Q: The target is a putative pre-16S rRNA nuclease from Pseudomonadota, possibly just one domain of it.

Target sequence: MTVKLLGVDFGTKNVGFALGNSLTKASVNFFSFSYKEKAQLSQKIIDICEEWEVNKIVFGMPFNSDGSKNKMCRQIEKFSKKIASQIEEVDIFFQDENFTSAEYKIEQRNNNISSLNESHGYAAKLILESFMREQL

Starting minibinder: SEGKMLALIAIKDPEVGKELGYDEKFAKELSKKFNKVFIGNENLSEEDKKLKKEILDLAEEIAKQHPDELIRILKARQ

The predicted pose of the binder on its target:
Amino acid sequence: MTVKLLGVDFGTKNVGFALGNSLTKASVNFFSFSYKEKAQLSQKIIDICEEWEVNKIVFGMPFNSDGSKNKMCRQIEKFSKKIASQIEEVDIFFQDENFTSAEYKIEQRNNNISSLNESHGYAAKLILESFMREQL
Amino acid sequence: SEGKMLALIAIKDPEVGKELGYDEKFAKELSKKFNKVFIGNENLSEEDKKLKKEILDLAEEIAKQHPDELIRILKARQ
């Protein structure tokens, strides 16, 4: 059966989302979402998972260059536990973001991604496609 | 539906659309419309929201009409 996945580029005011699948290992549907409260973000993730029948959620992890966790990493882990408690049917995974920055900048130049808000969605696409390449 | 996400790939990629039987000019134009509303910022105009809904409705139709053929085409292109 085809597994459906949601990639997440977590941010405190803006988040990127990307949808993908185990058959093609590609994400063609990715976008940003702006929010004020974490409850809005939680509800958006629930809605996406229902609409697209998501089986796996992949959060990017922006580790420090030495591999250690920073404040954002701890925020992502805390938030992911909340999501896991709210959506019983999905598995949560983490993807190291440290190798996606150069690919993002090259792709942004090549695809005319013109706004900063669109960059979160594209970052989520790179996070998710890296995960699918490495783990599926 | 389960096939909706796969059908969006067929809309995005004109070569997949052509293999499903769509005219080449139509497939290319559909792919441009897809790019306009499925890549980037969620803050779409009302006109673009309608276009996005039309493409989602088409994806559901493709998934219903071509479920096995869609999977076959996508697997072959791996």
């Amino acid at each position: 059966m085809t597994v459906k996945l949601l990639g997440v580029d977590f941010g405190t005011k803006n988040v990127g989302f990307a949808l993908g699948n185990s058959l093609t290992k590609a994400s063609v549907n990715f976008f940003s979402f702006s929010y004020k409260e974490k409850a809005q973000l939680s509800q958006k993730i629930i809605d996406i998972c229902e609409e697209w029948e998501v089986n796996k959620i992949v959060f990017g992890m922006p580790f420090n260059s030495d591999g250690s966790k920073n404040k954002m990493c701890r925020q992502i882990e805390k938030f992911s536990k909340k999501i896991a408690s709210q959506i019983e049917e999905v598995d949560i995974f983490f993807q190291d973001e440290n190798f996606t920055s150069a690919e993002y900048k090259i792709e942004q130049r090549n695809n005319n991604i013109s706004s900063l808000n669109e960059s979160h969605g594209y970052a989520a696409k790179l996070i998710l496609e890296s995960f699918m390449r490495e783990q599926l | 539906s389960e096939g909706k996400m796969l059908a969006l790939i067929a809309i995005k990629d004109p070569e997949v659309g052509k293999e499903l039987g769509y005219d080449e000019k139509f497939a290319k134009e559909l792919s441009k419309k897809f790019n306009k509303v499925f890549i980037g910022n969620e803050n779409l105009s009302e006109e673009d929201k309608k276009l996005k809904k039309e493409i989602l409705d088409l994806a559901e139709e493709i998934a219903k009409q071509h479920p096995d053929e869609l999977i076959r085409i996508l697997k072959a292109r791996q």

A: Every structure and binding effect discussed here is computed, and nothing is measured.

Q: The first candidate changes the binder's M to F at position 5 and E to G at position 42. M5 rests against target K4, L19, G20 and W52, and E42 against target F31 and F33. What happens?

A: Predicted affinity is lower, with no reliable placement of the binder. A rigid ring may fit poorly where flexible methionine sits, but the lost glutamate could also matter.

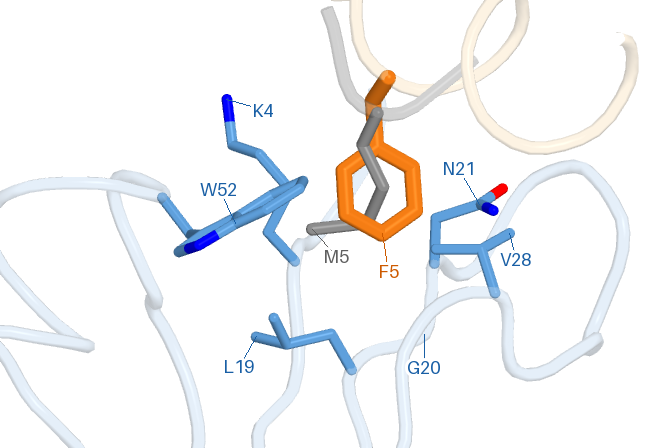
M to F at position 5 is shown with target K4, L19, G20 and W52, with old side chains gray, new ones orange and target residues blue in all close-ups. These views use one predicted model apiece and draw its polar contacts as dashes; some don't hold up in repeat predictions, and the text doesn't count them.

Q: What about G to F at position 40 and E to P at position 42? In this binder loop, G40 makes a backbone hydrogen bond with target F30, while E42 touches target F31 and F33.

A: The pair is predicted to weaken binding greatly, and the arrangement becomes uncertain. Both replacements restrict the backbone, which may distort the loop.

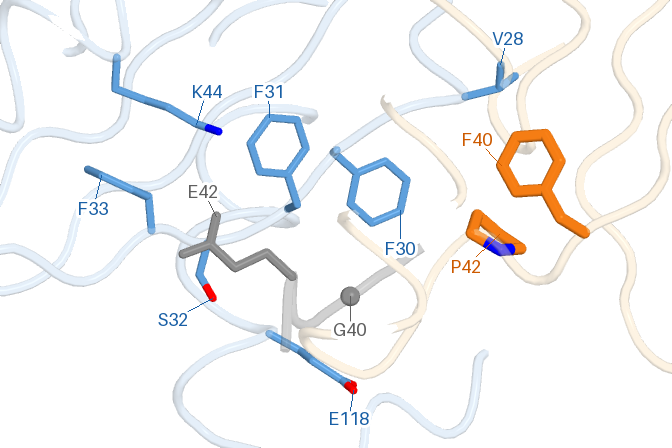
G to F at position 40 and E to P at position 42 are laid onto the earlier pose near target F30, F31 and F33.

Q: Take I to D at position 9 and K to D at position 33. I9 leans on target V28, and K33 has no lasting target contact.

A: This candidate comes out ahead in the prediction and becomes the running best. D9 hydrogen-bonds to target N21 and T24, binder F38 gains a backbone hydrogen bond with target F30, and D33 stays off the target. Pairing a carboxylate with polar partners is the likely benefit, though the mutations are not separated.

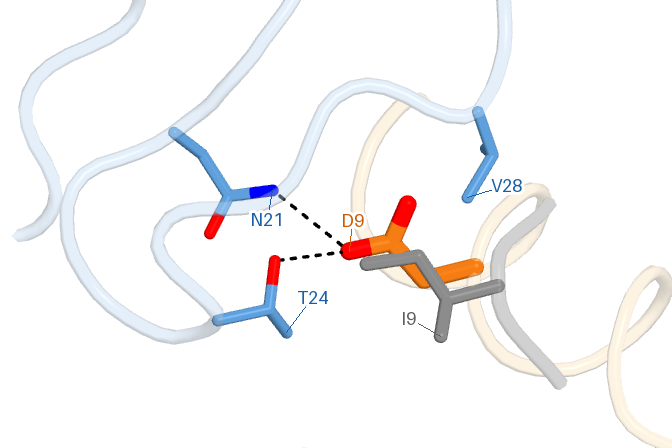
I to D at position 9 is shown with target N21, T24 and V28.

Q: And S to D at position 1 with F to T at position 38? S1 grazes target E53, and F38, besides its backbone bond, lies against target N29.

A: Binding is predicted to weaken sharply, with no dependable pose. Threonine offers much less surface than the ring, and aspartate might repel target E53.

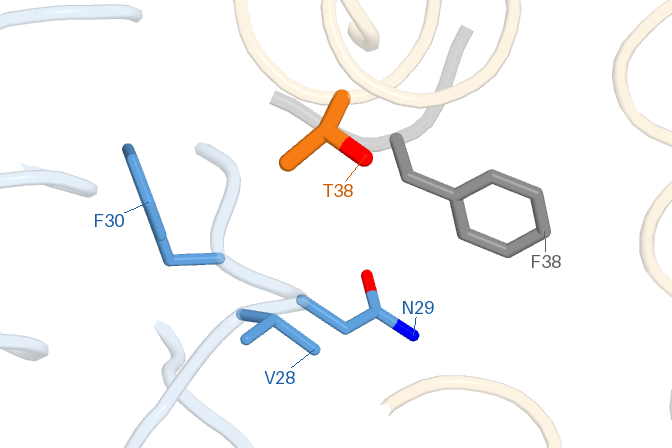
F to T at position 38 is shown with target V28, N29 and F30.

Q: How about L to F at position 8 and K to E at position 12? These helix residues touch target W52 and V28, respectively.

A: Predicted affinity is much lower. F8 meets target N29 and W52, and E12 still touches V28. Binder E42 picks up target F33, but binder F38 loses its backbone bond. The larger ring may shift the binder, or the charge reversal may be costly.

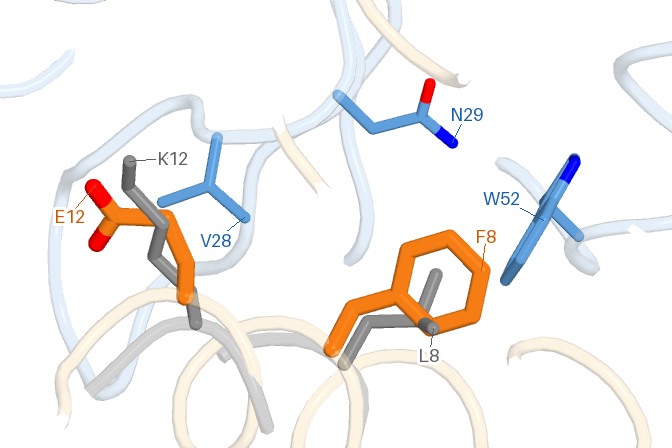
L to F at position 8 and K to E at position 12 appear with target V28, N29 and W52.

Q: Consider M to L at position 5 and L to S at position 8. Both original residues contact target W52, and M5 also reaches target K4, L19, G20 and N21.

A: The candidate falls far behind in the prediction, and its docking is unclear. Branched leucine may not reproduce methionine's fit, while small, polar serine would cover little of the tryptophan.

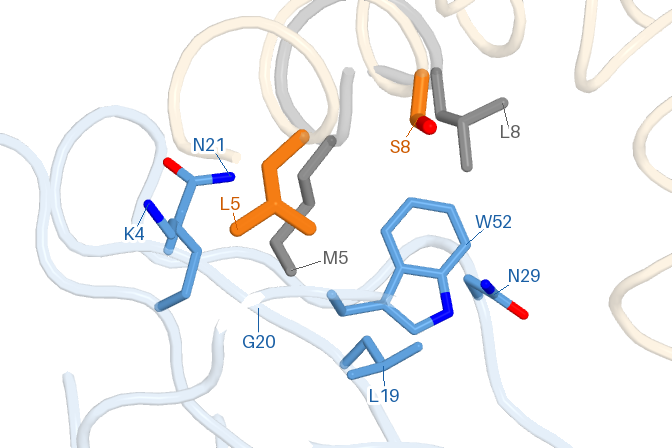
M to L at position 5 and L to S at position 8 are overlaid on the earlier pose near target L19, G20 and W52.

Q: What comes of D to L at position 9 and I to F at position 71? D9 bonds to target N21 and T24, and I71 brushes target L23.

A: They are predicted to impair binding severely, leaving no trustworthy pose. Leucine's side chain cannot make aspartate's hydrogen bonds, a plausible cause, though F71 may contribute.

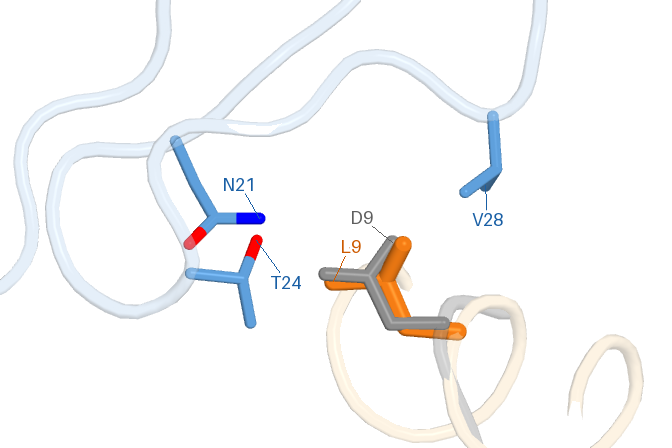
D to L at position 9 is laid onto the earlier pose beside target N21, T24 and V28.

Q: Take E to V at position 2 and L to Y at position 8. E2 skims target T2, K4 and E53, while L8 sits against target W52.

A: Predicted affinity is lower. V2 contacts target T2 and K4, Y8 spans target V28, N29 and W52, and binder Q78 gains target L23. However, binder L6 loses target N21, and binder F38 and G40 lose their backbone bonds to target F30. The bulky ring may displace that loop.

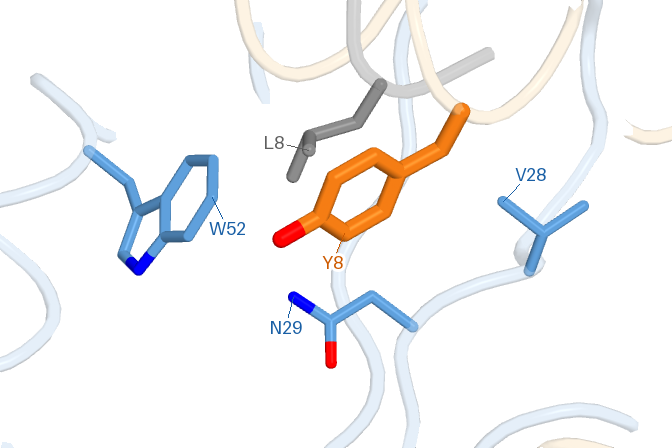
L to Y at position 8 is shown with target V28, N29 and W52.

Q: What about D to E at position 9 and F to L at position 34? D9 bonds to target N21 and T24, and F34 covers target V28.

A: This pair comes out behind in the prediction. E9 keeps the hydrogen bonds and reaches V28, but L34 only grazes that valine. Lost hydrophobic contact or the longer acid could be responsible.

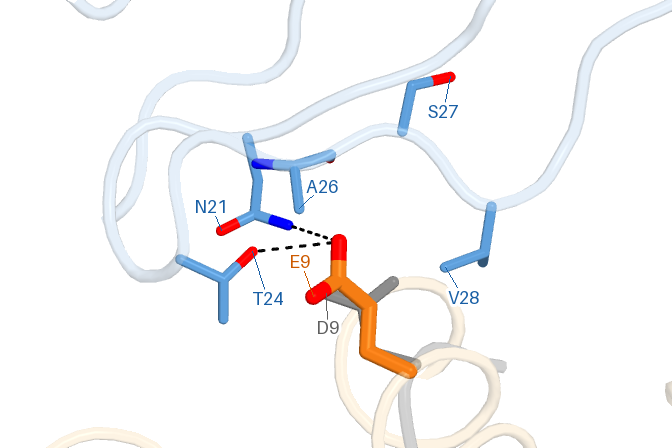
D to E at position 9 is shown with target N21, T24 and V28.

Q: Suppose D to E at position 9 comes with Q to W at position 78. D9 bonds to target N21 and T24, and the terminal Q78 also touches T24.

A: Predicted affinity is far lower, and the binder's position is unresolved. Since E9 can keep those bonds, tryptophan may be crowding the site, but neither mutation is isolated.

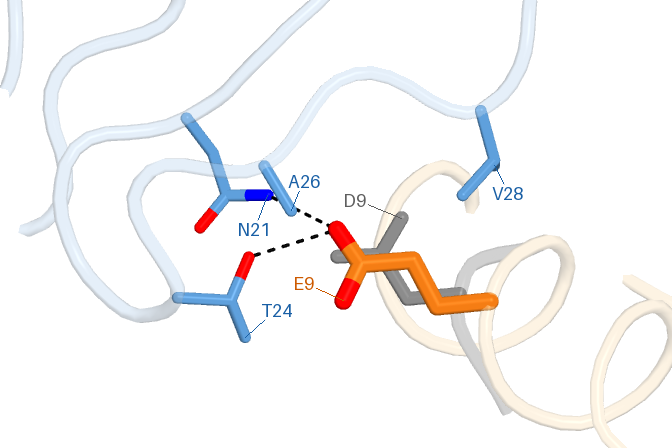
D to E at position 9 appears beside target N21, T24, A26 and V28.

Q: And V to A at position 16 alone? V16, in the binder's second helix, makes no persistent target contact.

A: It is predicted to strengthen binding and joins the running best. A16 has no steady contact either, so the interface does not explain this. Alanine favors helices and may steady the fold.

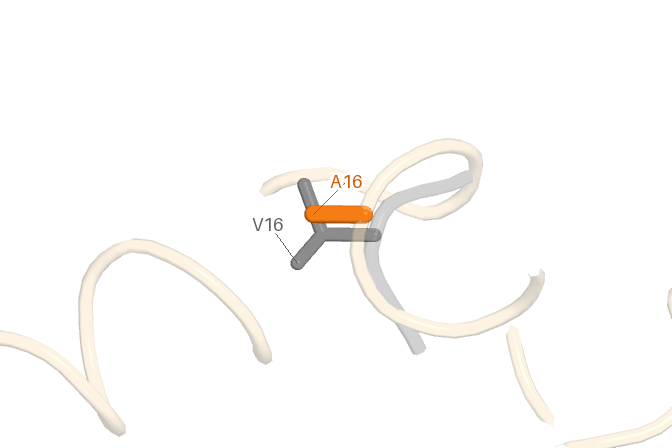
V to A at position 16 is shown with no target residue near enough to draw.

Q: How do L to I at position 6 and L to A at position 8 fare? L6 touches target N21 and L23, and L8 touches target W52.

A: They come out far behind in the prediction, without a credible pose. Alanine probably leaves a gap beside the tryptophan, and isoleucine's branching may suit the helix less.

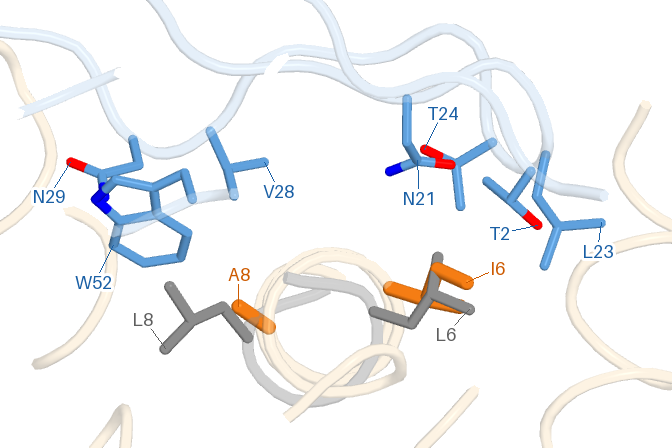
L to I at position 6 and L to A at position 8 appear with target N21, L23 and W52.

Q: Consider G to M at position 17 and I to G at position 39. G17 has no steady target contact, while I39 lies against target F30 and L116.

A: Predicted affinity is higher, so both enter the running best. M17 stays off the target and G39 only brushes F30, so contacts do not account for the gain. Methionine might stabilize its helix, or glycine might relax the loop.

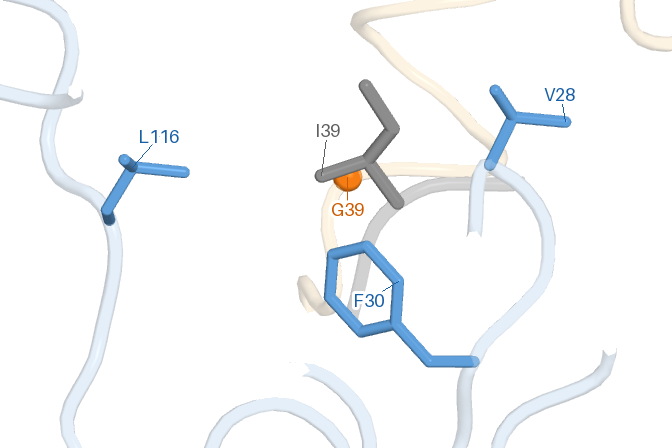
I to G at position 39 is shown with target V28, F30 and L116.

Q: What about E to W at position 42 and L to F at position 74? E42 now hydrogen-bonds to target S32, and L74 contacts target L23 and T24.

A: The pair is predicted to improve binding and is carried forward. W42 spreads across target N14, S32, S119 and H120, while F74 keeps leucine's partners. Binder L6 loses target N21, and binder Q78 stops resting on T24. The broad indole surface plausibly helps, though F74 may share the credit.

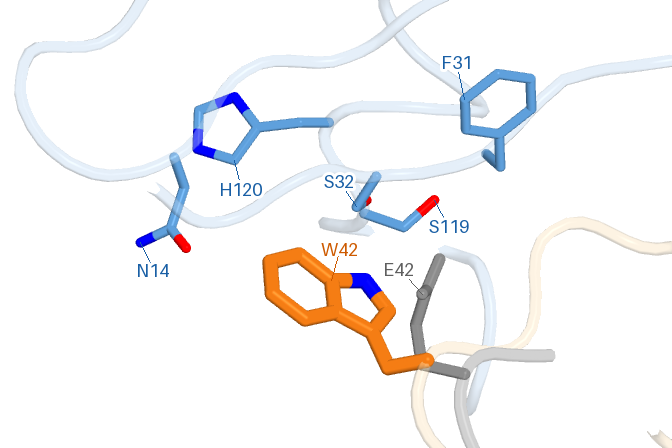
E to W at position 42 is shown with target N14, S32, S119 and H120.

Q: Take K to Q at position 12 alone. K12 lies along target V28.

A: This mutation is predicted to weaken binding. Q12 still touches V28, so the contacts give no clear reason. Lysine's charge or longer hydrocarbon stem may matter, consistent with the earlier candidate carrying glutamate here.

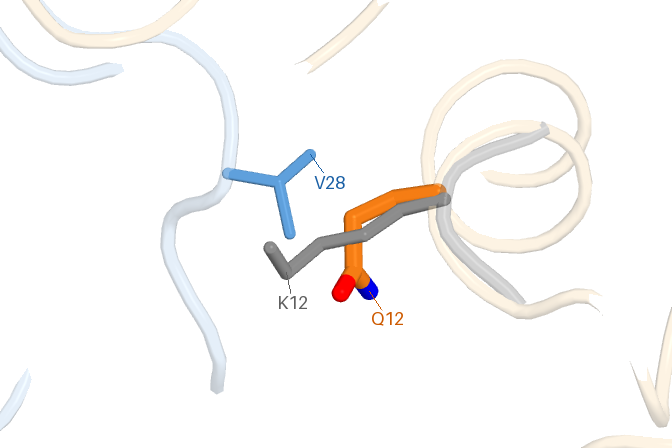
K to Q at position 12 is shown with target V28.

Q: And F to L at position 38 alone? F38 rests on target N29.

A: It comes out behind in the prediction. L38 only skims target V28, N29 and F30, although binder G40 regains its backbone bond to F30. The flat ring probably supplies contact that leucine, like threonine earlier, cannot.

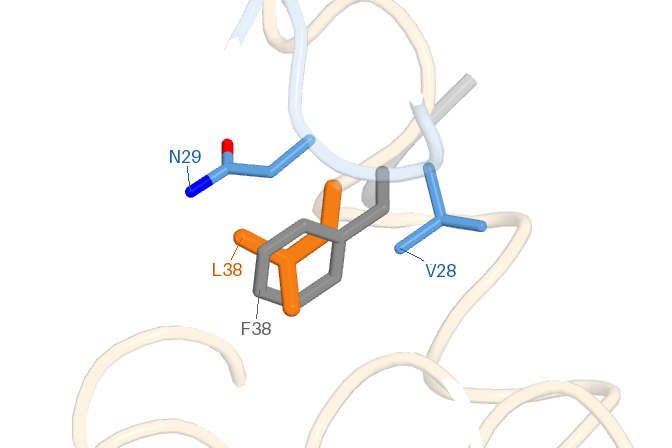
F to L at position 38 is shown with target V28 and N29.

Q: Which design is best overall?

A: The one carrying D9, A16, M17, D33, G39, W42 and F74. Its predicted affinity is far higher than the starting design's, and its interface is modelled with confidence.

Final sequence: SEGKMLALDAIKDPEAMKELGYDEKFAKELSKDFNKVFGGNWNLSEEDKKLKKEILDLAEEIAKQHPDELIRIFKARQ

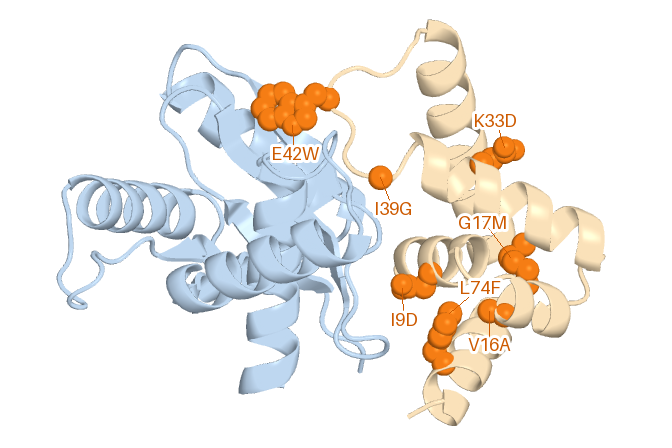
The final complex shows the target in pale blue, the binder in pale orange and side chains that differ from the start as orange spheres.

Q: What does this target want from a binder?

A: The predictions favor a largely hydrophobic helix face with well-placed charges. Binder M5 fits against target K4, L19, G20 and W52. Binder L8, L56 and K4 also surround W52, with that lysine forming a salt bridge to target E51. A short acid at binder position 9 pairs with target N21 and T24, while binder K12 and F34 cover target V28.

The favored loop has aromatic rings, with binder F38 on target N29 and binder W42 across target N14, S32, S119 and H120. Binder L6, F74, K75 and Q78 gather around target L23.

The clearest things to avoid are glutamine at binder position 12 and leucine at 38, each predicted to impair binding on its own. Paired mutations also argue, less directly, against replacing M5, enlarging or shrinking L8, making position 9 hydrophobic, or combining F40 with P42.